Scientist: The target is a NifB/NifX family molybdenum-iron cluster-binding protein from Bacteroidota, possibly just one domain of it: MKIAIAASENHVKSQVDPHFGRCDWYCFFDTDTKQIEFVENTFRHHIEKAGCEAVDFMSGTGINIAIAGRFGSKVVEAFRANKIQMIVPEKAKTIEEIINQIK

The starting nanobody, numbered sequentially along its chain, is: QVQLQESGGGLVQPGGSLRLSCTASESISSFYIIGWYRQISGKERELVARIYGGNGKTDYSDSVKGRFTITRDNTKNTVYLQMNSLKRGDTAVYYCNAGYVASRRPEEIWGQGTQVTVSS

In silico complex, binder last:
């Protein structure tokens, strides 16, 4: 199962970012292989297209679950259409804390 | 650097068929998205068809649904666009487009395009 976590920085001790479409980084975690990879959110600079481009990217990575503090309405609509579950943590958490809860 | 090469364009009568090919210089199994856009003269580029890498889901523009089919062959690093029931309005330059991750960044690349002309 593949999980994308919005991240404020490119390491596991960073916080889950409050904004899925505008975060600086995405942390990809594969629950089968336990691999962790950080990918820069280059789409955050594309003011008019950021949400659409991020959704296209995420849909192509094969994620099943997305985690962030907040999802914009267009992202919610698209992720539901692509059967990607969205999770908002109950409180502020680090990437490491999220990963440890899943393992 | 990843490169895309299109082929298969040409002149065809209305109602005819063509198959376009887009061959990548690297494995297409690592692309998060790959597909076809077209530019009709005097208009902006528009999506025709695409395949997502992760789940293999396909998208088609409304104007080509039921007539065009996108497929991929990972062993040949090639994506195909089968174009049936071609209409004069399908005349355009068709571009292959792909997205992949390099050095922790999403990157986009375009082919040079192949001309499709539908004319009697």
């Amino acid at each position: 199962m593949k999980i994308a976590i919005a991240a404020s920085e490119n390491h596991v001790k960073s916080q889950v970012d409050p904004h899925f479409g505008r975060c600086d980084w995405y942390c990809f975690f594969d629950t089968d292989t336990k691999q962790i990879e950080f990918v820069e959110n280059t789409f955050r600079h594309h003011i008019e297209k950021a949400g659409c481009e991020a959704v296209d990217f995420m849909s192509g990575t094969g994620i099943n679950i997305a985690i962030a503090g907040r999802f914009g309405s267009k992202v919610v609509e698209a992720f539901r259409a692509n059967k990607i579950q969205m999770i908002v943590p109950e409180k502020a958490k680090t990437i490491e804390e999220i990963i440890n809860q899943i393992k | 650097q990843v490169q895309l090469q299109e082929s298969g364009g040409g002149l065809v009568q209305p109602g005819g068929s063509l198959r376009l090919s887009c061959t990548a210089s690297e494995s297409i199994s690592s692309f998060y998205i790959i597909g076809w856009y077209r530019q009709i003269s005097g208009k902006e580029r528009e999506l025709v068809a695409r395949i997502y890498g992760g789940n293999g889901k396909t998208d088609y523009s409304d104007s080509v649904k039921g007539r065009f089919t996108i497929t991929r062959d990972n062993t040949k690093n090639t994506v195909y666009l089968q174009m049936n029931s071609l209409k004069r309005g399908d005349t355009a330059v068709y571009y292959c487009n792909a997205g992949y991750v390099a050095s922790r960044r999403p990157e986009e690349i375009w082919g040079q395009g192949t001309q499709v002309t539908v004319s009697s």

Colleague: All the structures and effects on binding discussed here are computed, and none is measured.

Scientist: In the nanobody's CDR2, Gly53 only grazes the target's Gly60. What does Gly53Ile do?

Colleague: It comes out ahead in the prediction and becomes the baseline. Isoleucine makes no more contact than glycine did, but two nearby binder residues gain hydrogen bonds to the target's backbone, Asn55 with Ser59 and Lys57 with Ala81. A branched side chain limits backbone motion, so it may hold the loop in a more useful shape.

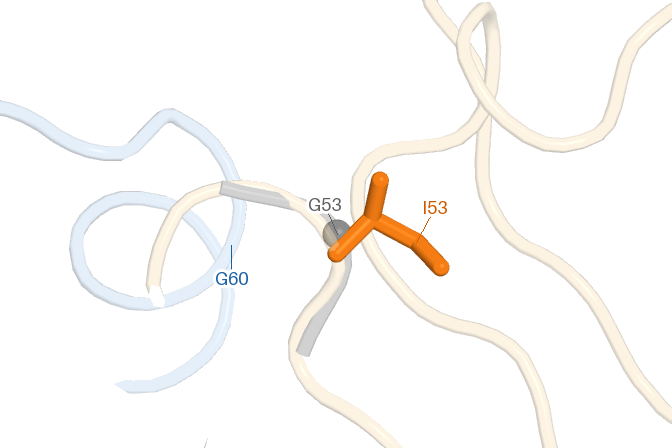
Gly53Ile beside the target's Gly60, with the old side chain in gray, the new one in orange and target residues in blue. Only one of the repeated predictions is pictured each time, with dashes for its possible hydrogen bonds; the description keeps to bonds found in a majority of the models.

Scientist: Over in CDR3, Arg104 rests against the target's Trp25 and forms a backbone-to-backbone hydrogen bond with Glu40. How about Arg104Tyr?

Colleague: Predicted affinity is far lower, and the mutant has no reliable placement on the target. A rigid aromatic ring may be hard to accommodate where the loop's backbone meets the target strand.

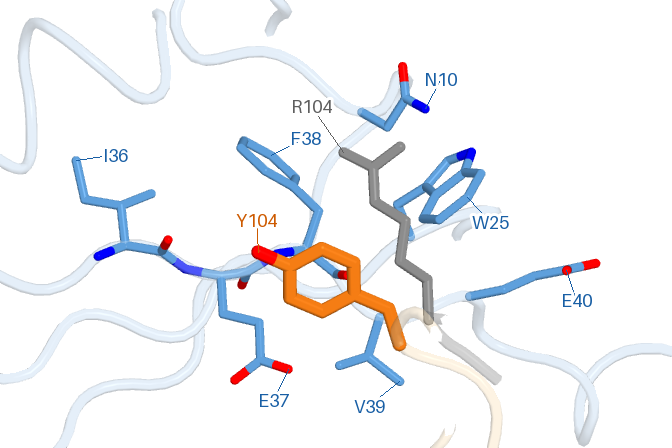
Arg104Tyr laid onto the baseline's pose, with the target's Asn10, Trp25 and Ile36 through Glu40.

Scientist: Next door, Arg105 lies against the target's Glu40 and Thr42 and makes a salt bridge with Glu40. What happens with Arg105Asn?

Colleague: That is predicted to diminish binding sharply, leaving the binding position uncertain. Asparagine is short and neutral, so it probably supplies neither the charge pairing nor the packing of arginine's long stem.

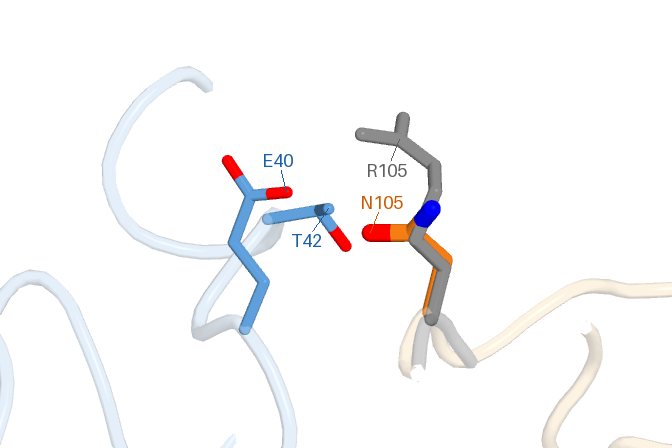
Arg105Asn with the target's Glu40 and Thr42.

Scientist: Take Arg104 again, with its contacts to the target's Trp25 and Glu40. What about Arg104Ser?

Colleague: Predicted affinity is about the same, so arginine stays. Serine gives up the Trp25 packing, keeps the backbone bond to Glu40 and adds a hydrogen bond to the backbone of the target's Phe38. Elsewhere, the binder's Lys57 loses its bond to the target's Ala81. Position 104 seems to need neither a positive charge nor a long side chain.

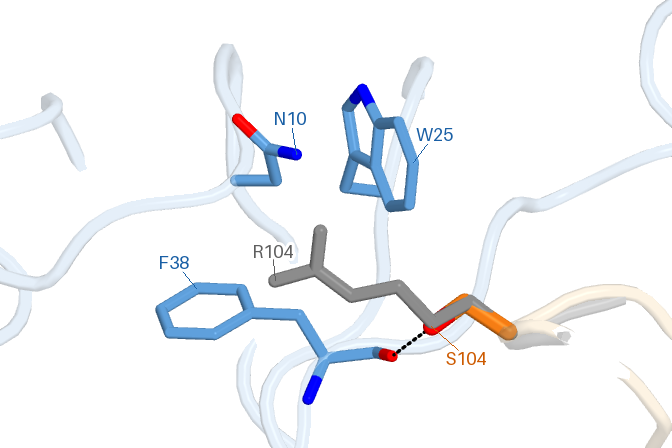
Arg104Ser with the target's Asn10, Trp25 and Phe38.

Scientist: Ser30, in CDR1, has no lasting contact with the target. Does Ser30Asn change anything?

Colleague: It comes out level with the baseline in the prediction and isn't kept. Asparagine doesn't engage the target either, and exchanging small polar residues away from the interface plausibly matters little.

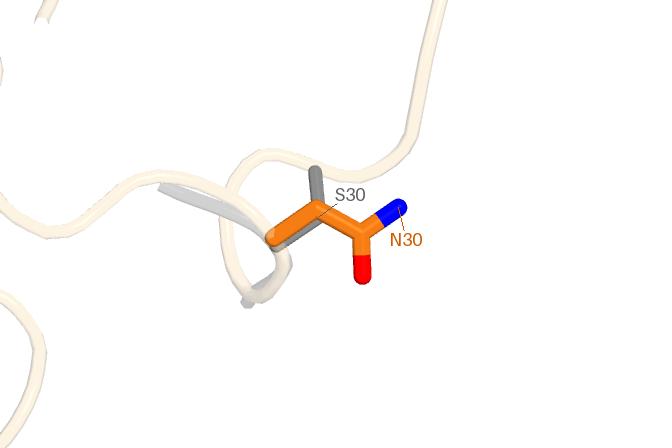
Ser30Asn, with no target residue near enough to be drawn.

Scientist: The backbone of Gly54, in CDR2, hydrogen-bonds to the backbone of the target's Gly60. How does Gly54Arg fare?

Colleague: It falls far behind in the prediction, with no dependable bound arrangement. The two backbones come close here, and there may be little room for a side chain.

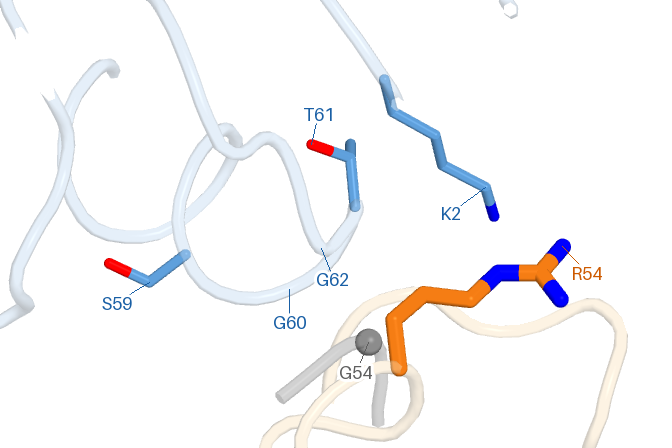
Gly54Arg with the target's Lys2 and Ser59 through Gly62.

Scientist: And Gly54Leu, an uncharged residue at that same backbone contact with the target's Gly60?

Colleague: This too is expected to reduce affinity greatly, and its placement is again unclear. Arginine's charge therefore can't be the whole explanation. Added bulk, or the loss of glycine's backbone freedom, would fit both mutants.

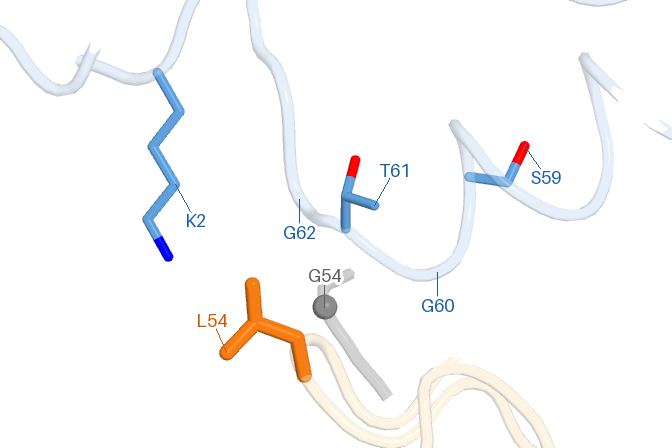
Gly54Leu with the target's Lys2 and Ser59 through Gly62.

Scientist: Arg50, also in CDR2, forms a salt bridge with the target's Asp56. What does Arg50Leu give?

Colleague: A much lower predicted affinity, and no trustworthy model of the complex. Leucine can't pair with a carboxylate, so the likely cost is leaving Asp56, on the target's helix, without its charged partner.

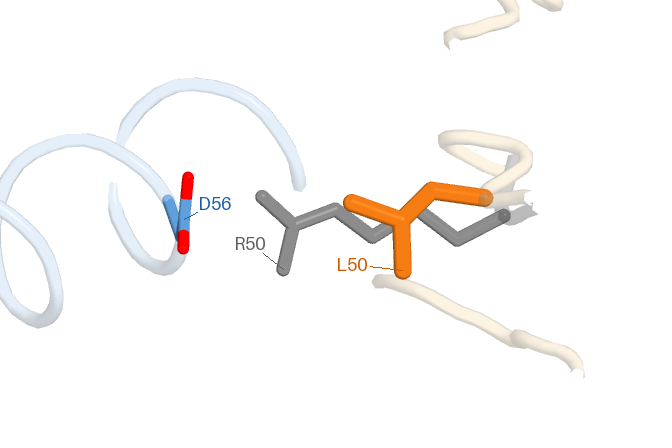
Arg50Leu laid onto the baseline's pose, with the target's Asp56.

Scientist: What if Arg104, against the target's Trp25 and bonded to Glu40, is changed by Arg104Lys?

Colleague: Binding is expected to be essentially unchanged, and the baseline stands. Lysine preserves both the Trp25 packing and the backbone bond to Glu40. Its flexible stem can presumably lie along the tryptophan much as arginine's does.

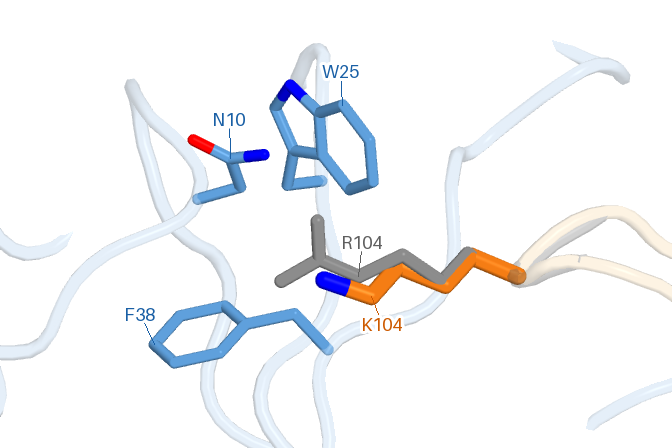
Arg104Lys with the target's Asn10, Trp25 and Phe38.

Scientist: At Gly54, where the backbone bonds to the target's Gly60, how does Gly54Tyr do?

Colleague: It is predicted to diminish binding severely, and no convincing docked structure emerges. Charged, aliphatic and aromatic replacements all behave alike, which suggests a need for glycine's size or flexibility. All three are large, though, so they don't tell us about a small side chain.

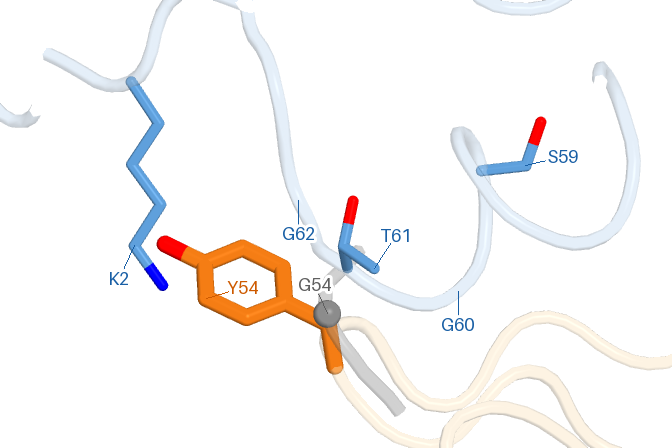
Gly54Tyr with the target's Lys2 and Ser59 through Gly62.

Scientist: Tyr52, in CDR2, sits on the target's Asp56, Ser59 and Gly60, and hydrogen-bonds to Asp56. What is the effect of Tyr52Phe?

Colleague: It is expected to enhance affinity, and it joins Gly53Ile in the baseline. The ring still covers all three target residues. The hydrogen bond to Asp56 is gone, as is the one from the binder's Lys57 to the target's Ala81, so the contacts don't explain the gain. Perhaps the ring does the useful work, while the hydroxyl's bond doesn't repay the cost of taking it out of water.

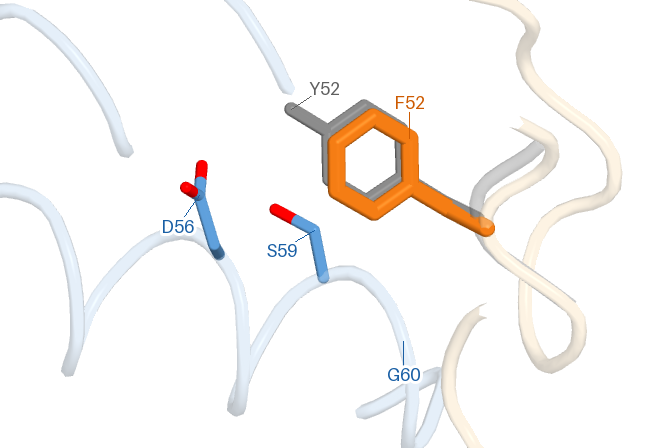
Tyr52Phe with the target's Asp56, Ser59 and Gly60.

Scientist: The binder's Lys57, in CDR2, still hydrogen-bonds to the target's Asn82. What about Lys57Gln?

Colleague: The prediction shows no real difference, so lysine remains. Glutamine only brushes Asn82, which suggests that the hydrogen bond contributes little, perhaps because water can satisfy these groups about as well.

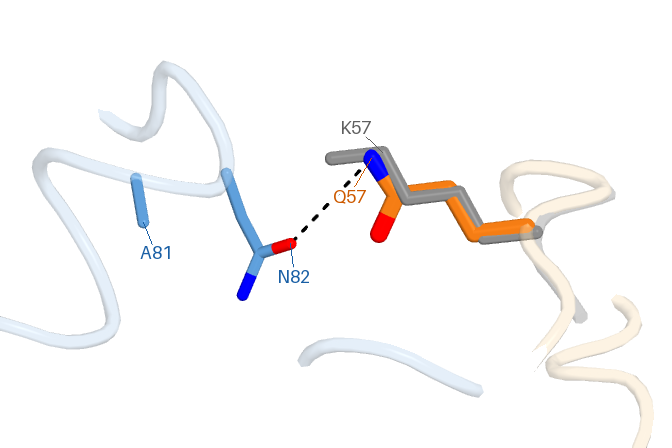
The binder's Lys57Gln with the target's Ala81 and Asn82.

Scientist: Pro106, in CDR3, nestles against the target's Val39, Thr42, Phe43 and Phe57. How does Pro106Trp compare?

Colleague: It comes out far behind in the prediction, without a well-defined binding mode. The patch is largely hydrophobic, but tryptophan is probably too big for it, and the loop also loses proline's backbone constraint.

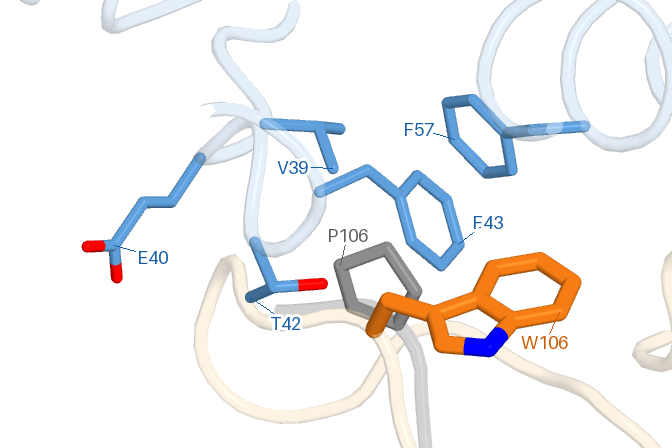
Pro106Trp with the target's Val39, Glu40, Thr42, Phe43 and Phe57.

Scientist: And Pro106Val, on that same patch of four target residues?

Colleague: Predicted affinity is lower, though the drop is less severe than with tryptophan. Valine keeps the target's Phe43 and Phe57 but loses Val39 and Thr42. It is close to proline in size, so the ring's shape or its hold on the backbone seems to matter too. Proline stays.

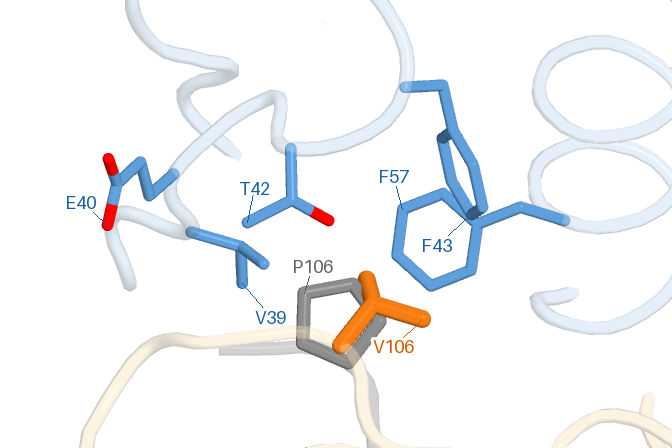
Pro106Val with the target's Val39, Glu40, Thr42, Phe43 and Phe57.

Scientist: With Phe52 now in place, Arg104 still meets the target's Trp25 and Glu40. What does Arg104Lys do in this setting?

Colleague: Once more the predicted affinity holds steady, and arginine is retained. Lysine keeps both the packing and the backbone bond. That bond is common to arginine, lysine and serine, so it may be what matters most here.

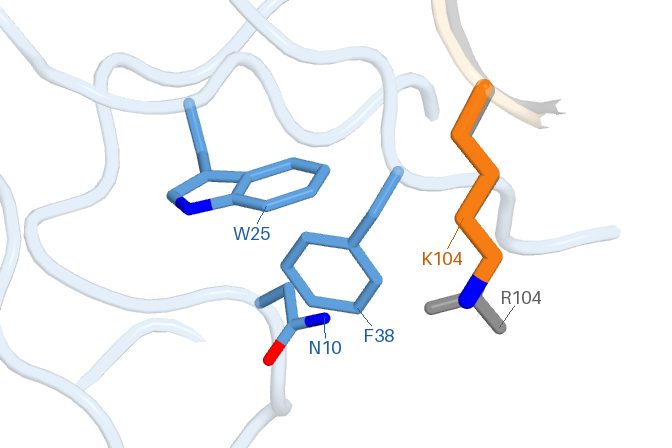
Arg104Lys with the target's Asn10, Trp25 and Phe38.

Scientist: Back at the salt bridge between Arg50 and the target's Asp56, what about the polar substitution Arg50Asn?

Colleague: It is expected to reduce affinity steeply, and the nanobody can't be placed with any certainty. Like leucine, asparagine is shorter than arginine and uncharged. Polarity alone seems insufficient, and the position probably needs both reach and positive charge.

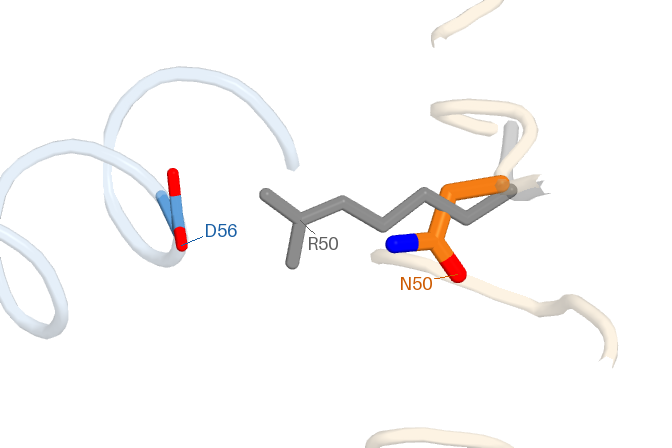
Arg50Asn laid onto the baseline's pose, with the target's Asp56.

Scientist: Gly99, in CDR3, makes no persistent contact with the target. How does Gly99Arg turn out?

Colleague: It is predicted to boost binding and is carried into the baseline. Arg99 has no stable target contact either, but the binder's Ile33, in CDR1, now packs against the target's Asp56. The effect looks indirect. Arginine may brace the neighboring loops, or its charge may suit the target's acidic residues from a distance, but the contacts don't settle which.

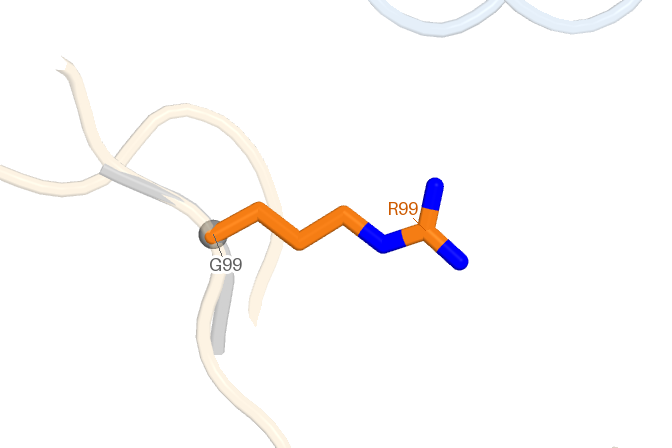
Gly99Arg, with no target residue near enough to be drawn.

Scientist: In this baseline, Pro106 touches the target's Val39, Phe43 and Phe57. What happens with Pro106Leu?

Colleague: Predicted affinity is much lower, so proline is kept. Leucine reaches the same three target residues, but the binder's Arg105 no longer packs against the target's Glu40. That one loss hardly accounts for so large a drop. With tryptophan and valine also behind in the prediction, the likeliest reading is that proline both fits the patch and shapes the loop for its neighbors.

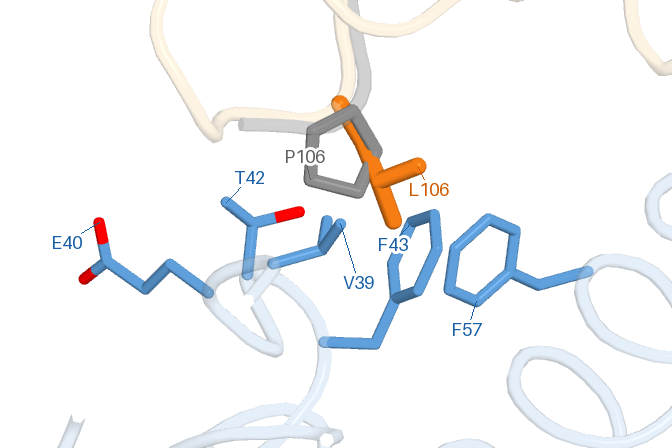
Pro106Leu with the target's Val39, Glu40, Thr42, Phe43 and Phe57.

Scientist: Which design is best overall?

Colleague: The one with Gly53Ile + Tyr52Phe + Gly99Arg. It comes out far ahead of the starting nanobody in the prediction, and its interface is modelled with confidence. Its sequence is: QVQLQESGGGLVQPGGSLRLSCTASESISSFYIIGWYRQISGKERELVARIFIGNGKTDYSDSVKGRFTITRDNTKNTVYLQMNSLKRGDTAVYYCNARYVASRRPEEIWGQGTQVTVSS

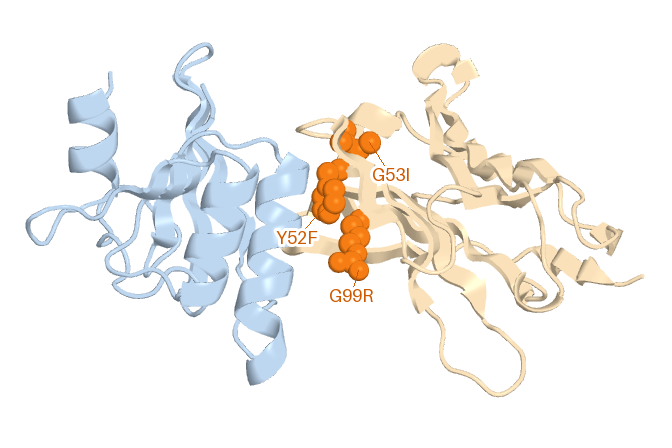
The whole final complex, with the target in pale blue, the binder in pale orange and the side chains that differ from the start as orange spheres.

Scientist: So what does this target want from a binder?

Colleague: The predictions favor a binder that holds two neighboring surfaces. On the target helix around Asp56 and Gly60, they favor arginine at binder position 50 for the salt bridge, phenylalanine over tyrosine at 52, and glycine at 54 for the close backbone contact. The binder's Tyr32, Ile33 and Asn55 add contacts there, though none is varied in these mutants.

Along the target's Phe38 to Phe43, they favor a backbone bond from binder position 104 to Glu40, with arginine, lysine or serine all acceptable, and arginine at 105 to pair with that glutamate. Proline is preferred at 106, against the target's Val39, Phe43 and Phe57, and the binder's Val101 shares that hydrophobic patch.

Isoleucine at binder position 53 and arginine at 99 are favored over glycine, apparently through indirect effects, while 30 and 57 tolerate the polar swaps tried. What the predictions argue against is a short, neutral residue at 50 or 105, a large side chain at 54, tyrosine at 104, and trading Pro106 for another hydrophobic residue, even one that touches the same patch.